The target is a TetR family transcriptional regulator C-terminal domain-containing protein from Streptomyces.

Target sequence: MARIVHSLLPTDPELRQDWRLWQELWVRSLRDETTRVFAVDLYAQLHAWVGGAIEQGVASGEFRPADVDRLGTPVLALSDGYGIRLMLGDPTVDVDDVLAAIWRPVAEELGLPPDFPEI

Starting minibinder sequence: DDDDDDDDDAELIFRLLLVLVRKFRRVNDDGDDDEVEELVKRLLRILEKVLQKNQDDEMKRYVKFFRKLFFGVDD

Here is the predicted structure of the unmutated complex.
Amino acid sequence: MARIVHSLLPTDPELRQDWRLWQELWVRSLRDETTRVFAVDLYAQLHAWVGGAIEQGVASGEFRPADVDRLGTPVLALSDGYGIRLMLGDPTVDVDDVLAAIWRPVAEELGLPPDFPEI
Amino acid sequence: DDDDDDDDDAELIFRLLLVLVRKFRRVNDDGDDDEVEELVKRLLRILEKVLQKNQDDEMKRYVKFFRKLFFGVDD
């Protein structure tokens, strides 16, 4: 779960490059229905990926039973919002604070330690 | 006269699909090959939907390349 959260943010050069592609998709989607439909389908795959990781942890007993969709949606939304600020180089946004802000509510729902684990 | 829009869309879509597959494999390193295969199949269906709308020769090459890369199939 923590590795997924980390991978959603532009925290290193490779992840920043991935984020440029994602941002370009957003811009094109405002003007083009084909790219918009594709973007929606990509978000569905991201939701399935996050949800699958939660379900795996619940099945193994690592996580407390939780509403997969209810957890996945805020994770992706917060990652998108904070990721924009990180890409802009907003000096009021710190990577460690972002990771903590996304992780803490997820950890509470899943019955995990509240601090973002080392990965 | 704006050919870059169509070709750039196909390349953008393809690159984003590759990014998603790489992220999935790296995070799930005890990797269930069935889960990776199911993701790749869903992404292929998305790519084919885009092909139906565009009918672009470059998009056709990306679809064929994606199948070959992950399934080893001659299309």

All structures and binding effects here are model predictions, so experiments might show something different.

Is there any binding benefit from V27A/L39F?

Prediction: Yes, a predicted benefit. In the binder's first helix, V27 packs against target R3, I4 and W49 and makes a backbone hydrogen bond to R3; the smaller A27 keeps only W49. In the second helix, F39 just grazes target Q45, as leucine did. These contacts do not explain the gain. The mutant becomes the template, the best design so far, on which further replacements are made.

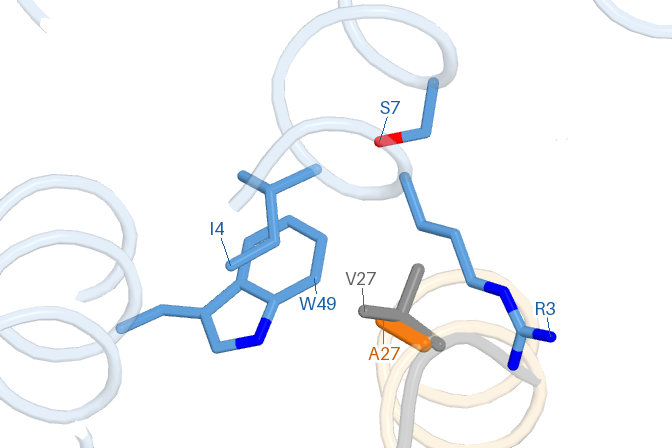
V27A beside target R3, I4, S7 and W49, with the old side chain gray, the new one orange and target residues blue. In every panel, a dashed line is a polar contact in that particular model; the description keeps to bonds found in a majority of the models.

If the D9Y mutant were made, would it lose grip on the target?

Prediction: Yes, its grip is expected to loosen. Binder D9, early in the first helix, forms a salt bridge with target R28, although it also lies near the like-charged target D32. With tyrosine, the binder cannot be placed reliably. Losing the charge pair or adding a bulky ring could be responsible, and the template keeps D9.

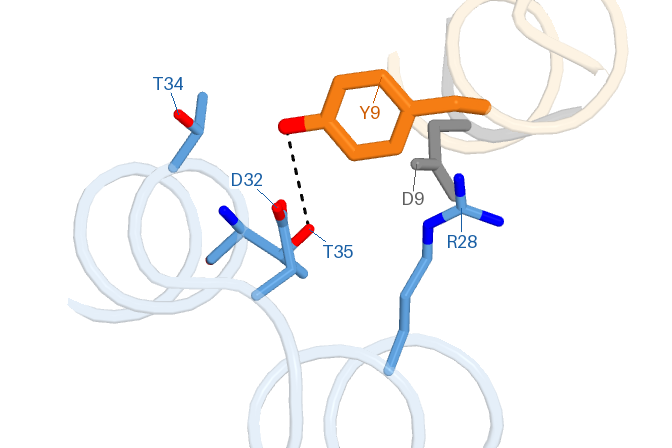
D9Y with target R28, D32, T34 and T35.

What is the call on F24L/K53D: keep, cut or indifferent?

Prediction: Cut; modelled binding worsens. In the template, first-helix F24 rests against target W49, while second-helix K53 only brushes target E33 and V37. The mutant has no dependable docked structure. Leucine may match the tryptophan less well than a ring does, and aspartate may repel target E33, but the effects cannot be separated.

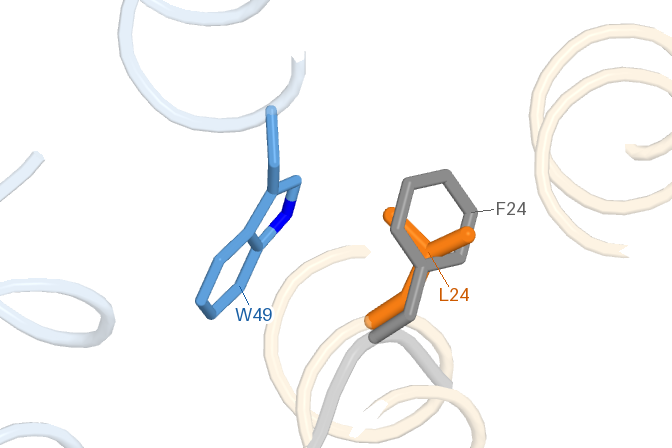
F24L with target W49.

Is D8N/K49D a gain-of-affinity mutant?

Prediction: No, it reduces predicted affinity and is dropped. Binder D8 makes a backbone hydrogen bond to target R28, and second-helix K49 forms a salt bridge with target D41. How the mutant sits is uncertain. Asparagine could in principle keep a backbone bond, whereas D49 would put acid against acid, a plausible cost.

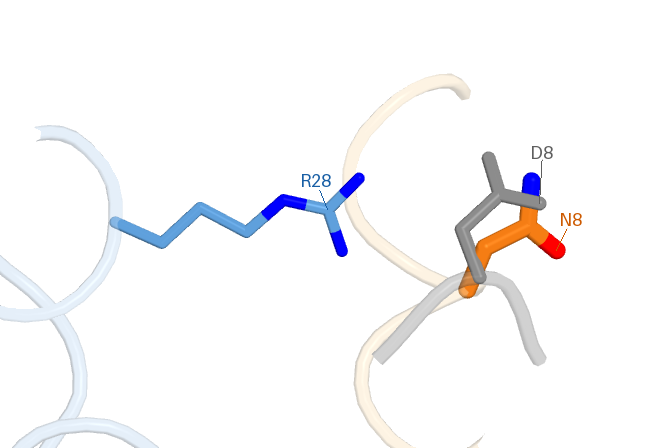
D8N with target R28.

How would you characterise the effect of I13F on binding?

Prediction: Favourable: computed binding improves. In the first helix, I13 touches only target F38, while F13 also reaches target L25 and T35. The larger ring seems to cover this mostly hydrophobic patch more fully, even though binder L16 loses its own contact with F38. I13F joins the template.

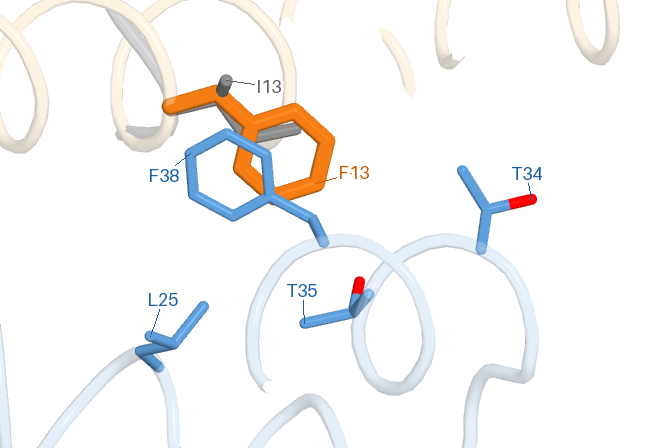
I13F among target L25, T34, T35 and F38.

Does L20M/K23N bring any binding benefit?

Prediction: Yes, a benefit is predicted, and both first-helix replacements are kept. L20 hardly reaches target L42 and L46, whereas the longer, flexible M20 packs against both. N23 gives up lysine's salt bridge to target D18 and hydrogen bond to the backbone of target S7, and lies against S7 and W49. Better hydrophobic packing may outweigh those losses, though neither replacement is tested alone.

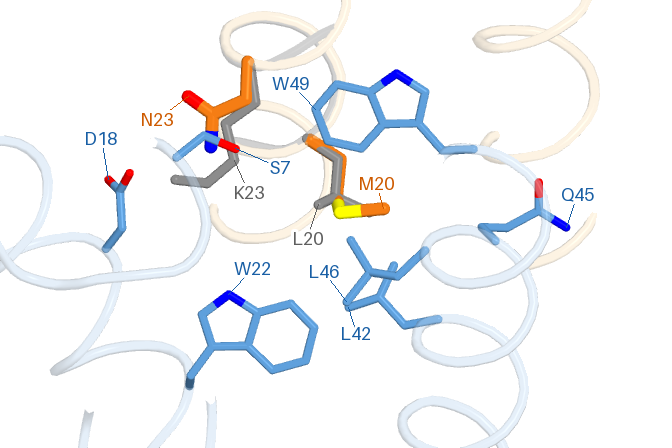
L20M/K23N with target S7, D18, L42, L46 and W49.

Would a D9Q/I46A/N54K mutant lose grip on the target?

Prediction: Yes, its modelled grip loosens, so the template stands. Q9 trades the salt bridge with target R28 for hydrogen bonds to target D32 and T35, and binder L12 also loses R28. Second-helix I46 packs against target F38, D41 and Q45, but A46 no longer reaches Q45. New contacts, including one from loop residue K54 to target T34, apparently fail to compensate.

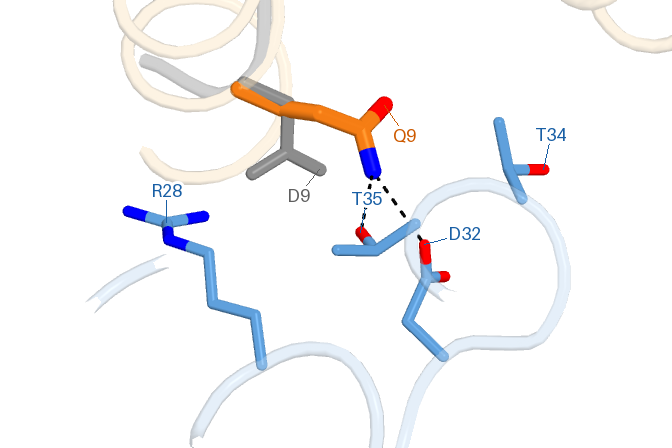
D9Q with target R28, D32, T34 and T35.

Keep, cut or indifferent: where does K49H/K64R fall?

Prediction: Indifferent; predicted binding is about flat. H49 replaces the salt bridge to target D41 with a hydrogen bond and adds packing against target V37, which looks like an even trade. Position 64, in the binder's third helix, makes no lasting target contact with either side chain. Neither replacement is carried forward.

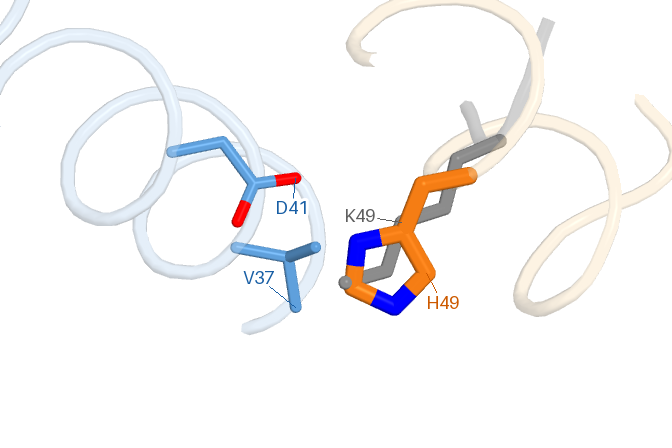
K49H with target V37 and D41.

Does N28E/D32S/I46A gain affinity?

Prediction: No, computed affinity falls, and the template is unchanged. In the binder loop after the first helix, E28 gains a hydrogen bond to target W49, while position 32 stays out of contact. A46 again loses target Q45. That recurring loss suggests alanine is too short here, although the loop replacements may also contribute.

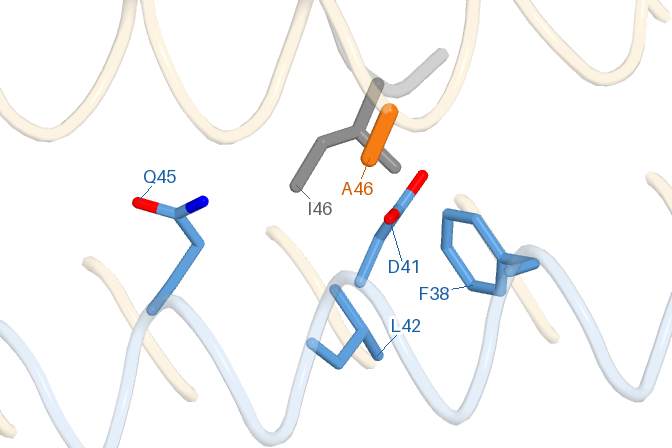
I46A with target F38, D41, L42 and Q45.

What effect does V19S/K53L have on binding?

Prediction: Neutral: modelled binding is essentially unaltered, and the mutant is set aside. First-helix V19 packs against target D18, which S19 only skims. L53 meets target V37, where the template's lysine has no stable contact. Either both changes matter little or they offset each other.

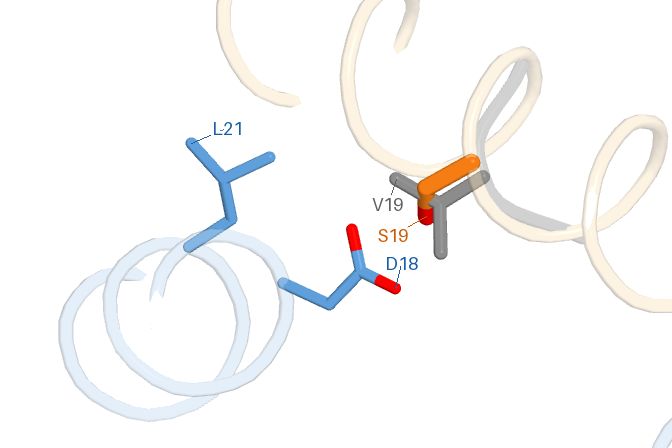
V19S with target D18 and L21.

Any binding benefit from L12E/L17S/K49E?

Prediction: None. It is a large predicted liability and is discarded. In the first helix, L12 lies against target L21, E24, L25 and R28, and L17 against target F38; K49 pairs with target D41. No reliable bound arrangement emerges for the mutant. It probably suffers both from losing hydrophobic surface and from bringing acids up to target E24 and D41.

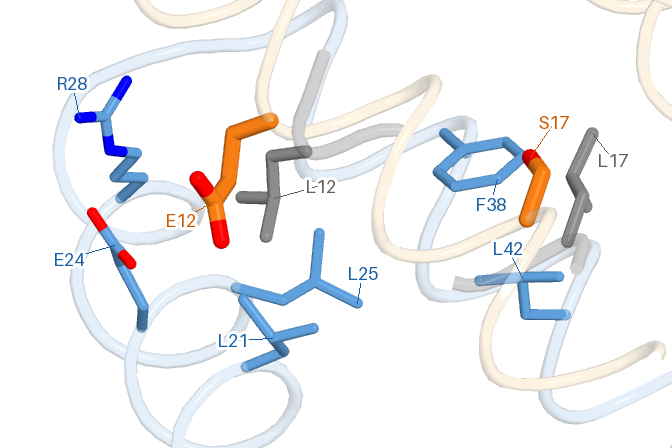
L12E/L17S with target L21, E24, L25, R28, F38 and L42.

If I46A/K49H were made, would the binder's grip loosen?

Prediction: Yes, a looser grip is expected, so neither replacement is kept. A46 once more loses target Q45, while H49 swaps the salt bridge for a hydrogen bond to target D41 and contact with V37. Because K49H is tolerated alongside K64R, the missing isoleucine bulk is the likely cause.

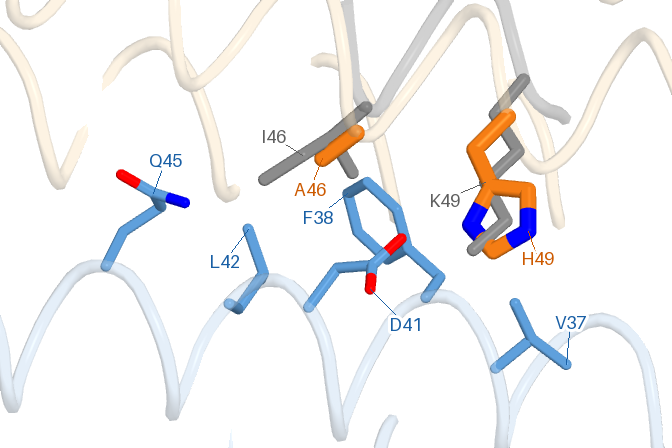
I46A/K49H with target V37, F38, D41, L42 and Q45.

What is the call on V19S/F24Y/D29P: keep, cut or indifferent?

Prediction: Keep; predicted binding improves, and all three enter the template. S19 eases away from target D18, and Y24 preserves aromatic packing with target W49. In the loop, P29 rests against target R3 in place of a salt bridge. Binder N23 leaves W49 and hydrogen-bonds to D18, while binder A27 reaches R3 and N54 bonds to target T34. Proline may steady the loop, but no single replacement can take the credit.

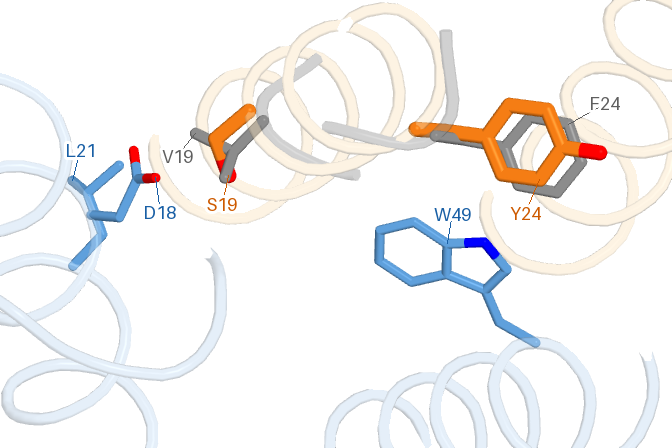
V19S/F24Y with target D18, L21 and W49.

Is L16G/M20I a gain-of-affinity mutant?

Prediction: No, predicted affinity drops sharply, and the template stays. Binder L16 nestles among target L21, W22, L25 and L42, with M20 alongside on target L42 and L46. The mutant's position on the target is unresolved. Glycine would remove a central hydrophobic side chain and may destabilise the helix, while branched isoleucine lacks methionine's reach.

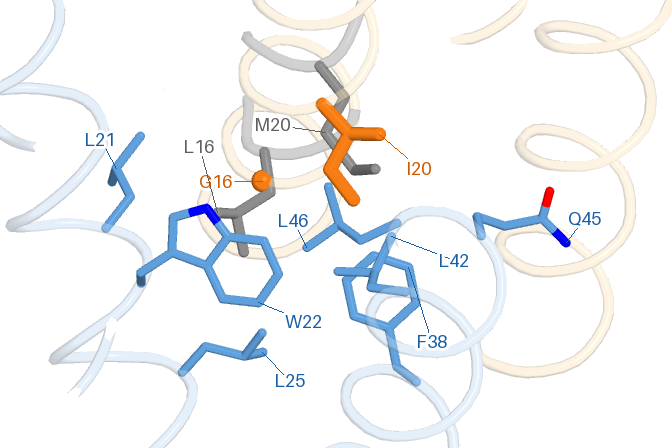
L16G/M20I with target L21, W22, L25, L42 and L46.

How would you characterise the effect of D1S/S19G?

Prediction: Favourable: computed binding improves, and both replacements join the template. Binder position 1 has no persistent target contact before or after, and G19, like serine, scarcely meets target D18. Elsewhere, binder I46 gains target L42 and binder N54 loses its bond to target T34. These small shifts offer no clear explanation.

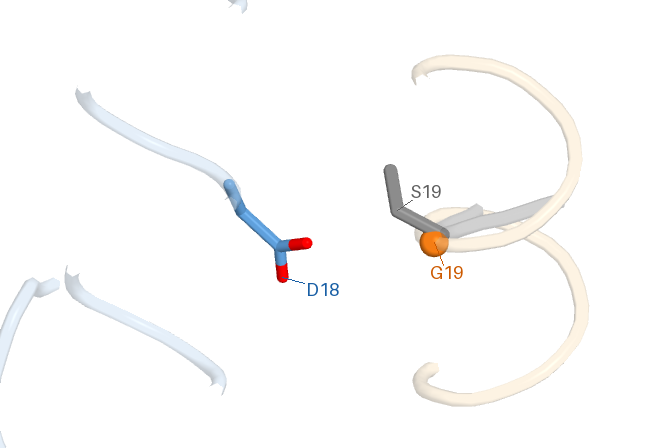
S19G with target D18.

Is there a binding benefit from R22K/K49H?

Prediction: None. The pair is a predicted liability and is left out. First-helix R22 forms salt bridges with target E14 and D18, whereas K22 merely grazes E14. H49 makes the same trade at target D41 and V37 as before, and binder E35 loses its hydrogen bond to target Q56. Since H49 can be tolerated, the likelier cost is losing arginine's broad charged group, which spans both acids.

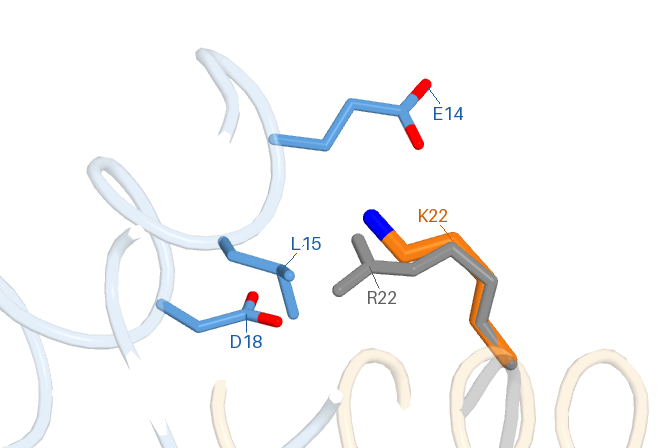
R22K with target E14, L15 and D18.

Would an F13H/R15H mutant lose grip on the target?

Prediction: Yes, its modelled grip loosens, and it is not adopted. H13 keeps target F38 but loses L25 and T35. Also in the first helix, R15 packs against target L21, which H15 hardly reaches. Histidine is probably too small or too polar to cover these surfaces, though each position's share is unknown.

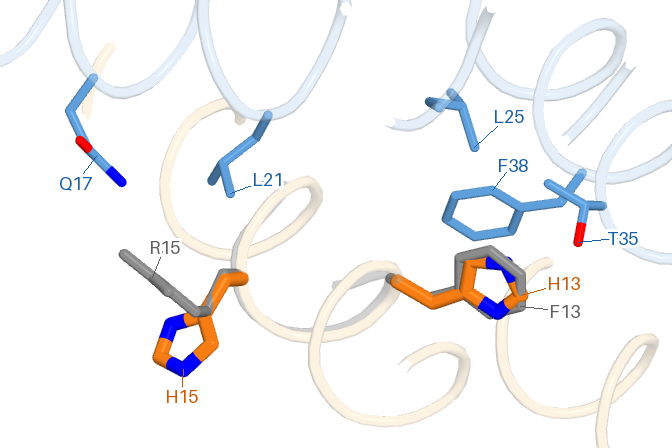
F13H/R15H with target Q17, L21, L25, T35 and F38.

Which design comes out best overall?

It is the template carrying D1S/I13F/V19G/L20M/K23N/F24Y/V27A/D29P/L39F. It is predicted to bind far better than the starting design, and its interface is modelled with confidence.

Final sequence: SDDDDDDDDAELFFRLLLGMVRNYRRANPDGDDDEVEEFVKRLLRILEKVLQKNQDDEMKRYVKFFRKLFFGVDD

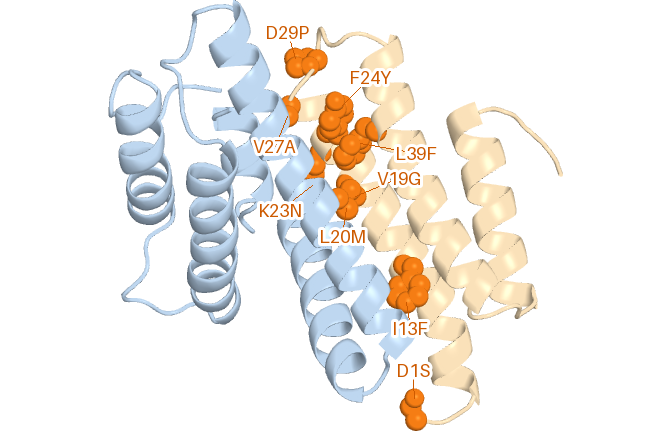
The whole final complex, with the target pale blue, the binder pale orange and side chains that differ from the start as orange spheres.

What does this target want from a binder?

The predictions favour a hydrophobic stripe along the binder's first helix. Leucines at 12, 16 and 17, phenylalanine at 13 and methionine at 20 cover target L21, W22, L25, F38, L42 and L46, while an aromatic ring at 24 meets target W49. The second helix contributes a bulky hydrophobic side chain at 46, long enough to reach target Q45.

Around that core, they favour complementary charges: aspartate at 9 for target R28, arginine at 22 for target E14 and D18, and lysine at 49 for target D41, where a hydrogen-bonding histidine also appears acceptable. Small residues are accommodated at binder positions 19 and 27.

The predictions argue against shrinking the core side chains or making them polar, removing the charge at 9, shortening the arginine at 22, or placing an acid at 49. Most of this evidence comes from combined replacements; only the preferences for phenylalanine over isoleucine at 13 and aspartate over tyrosine at 9 rest on single ones.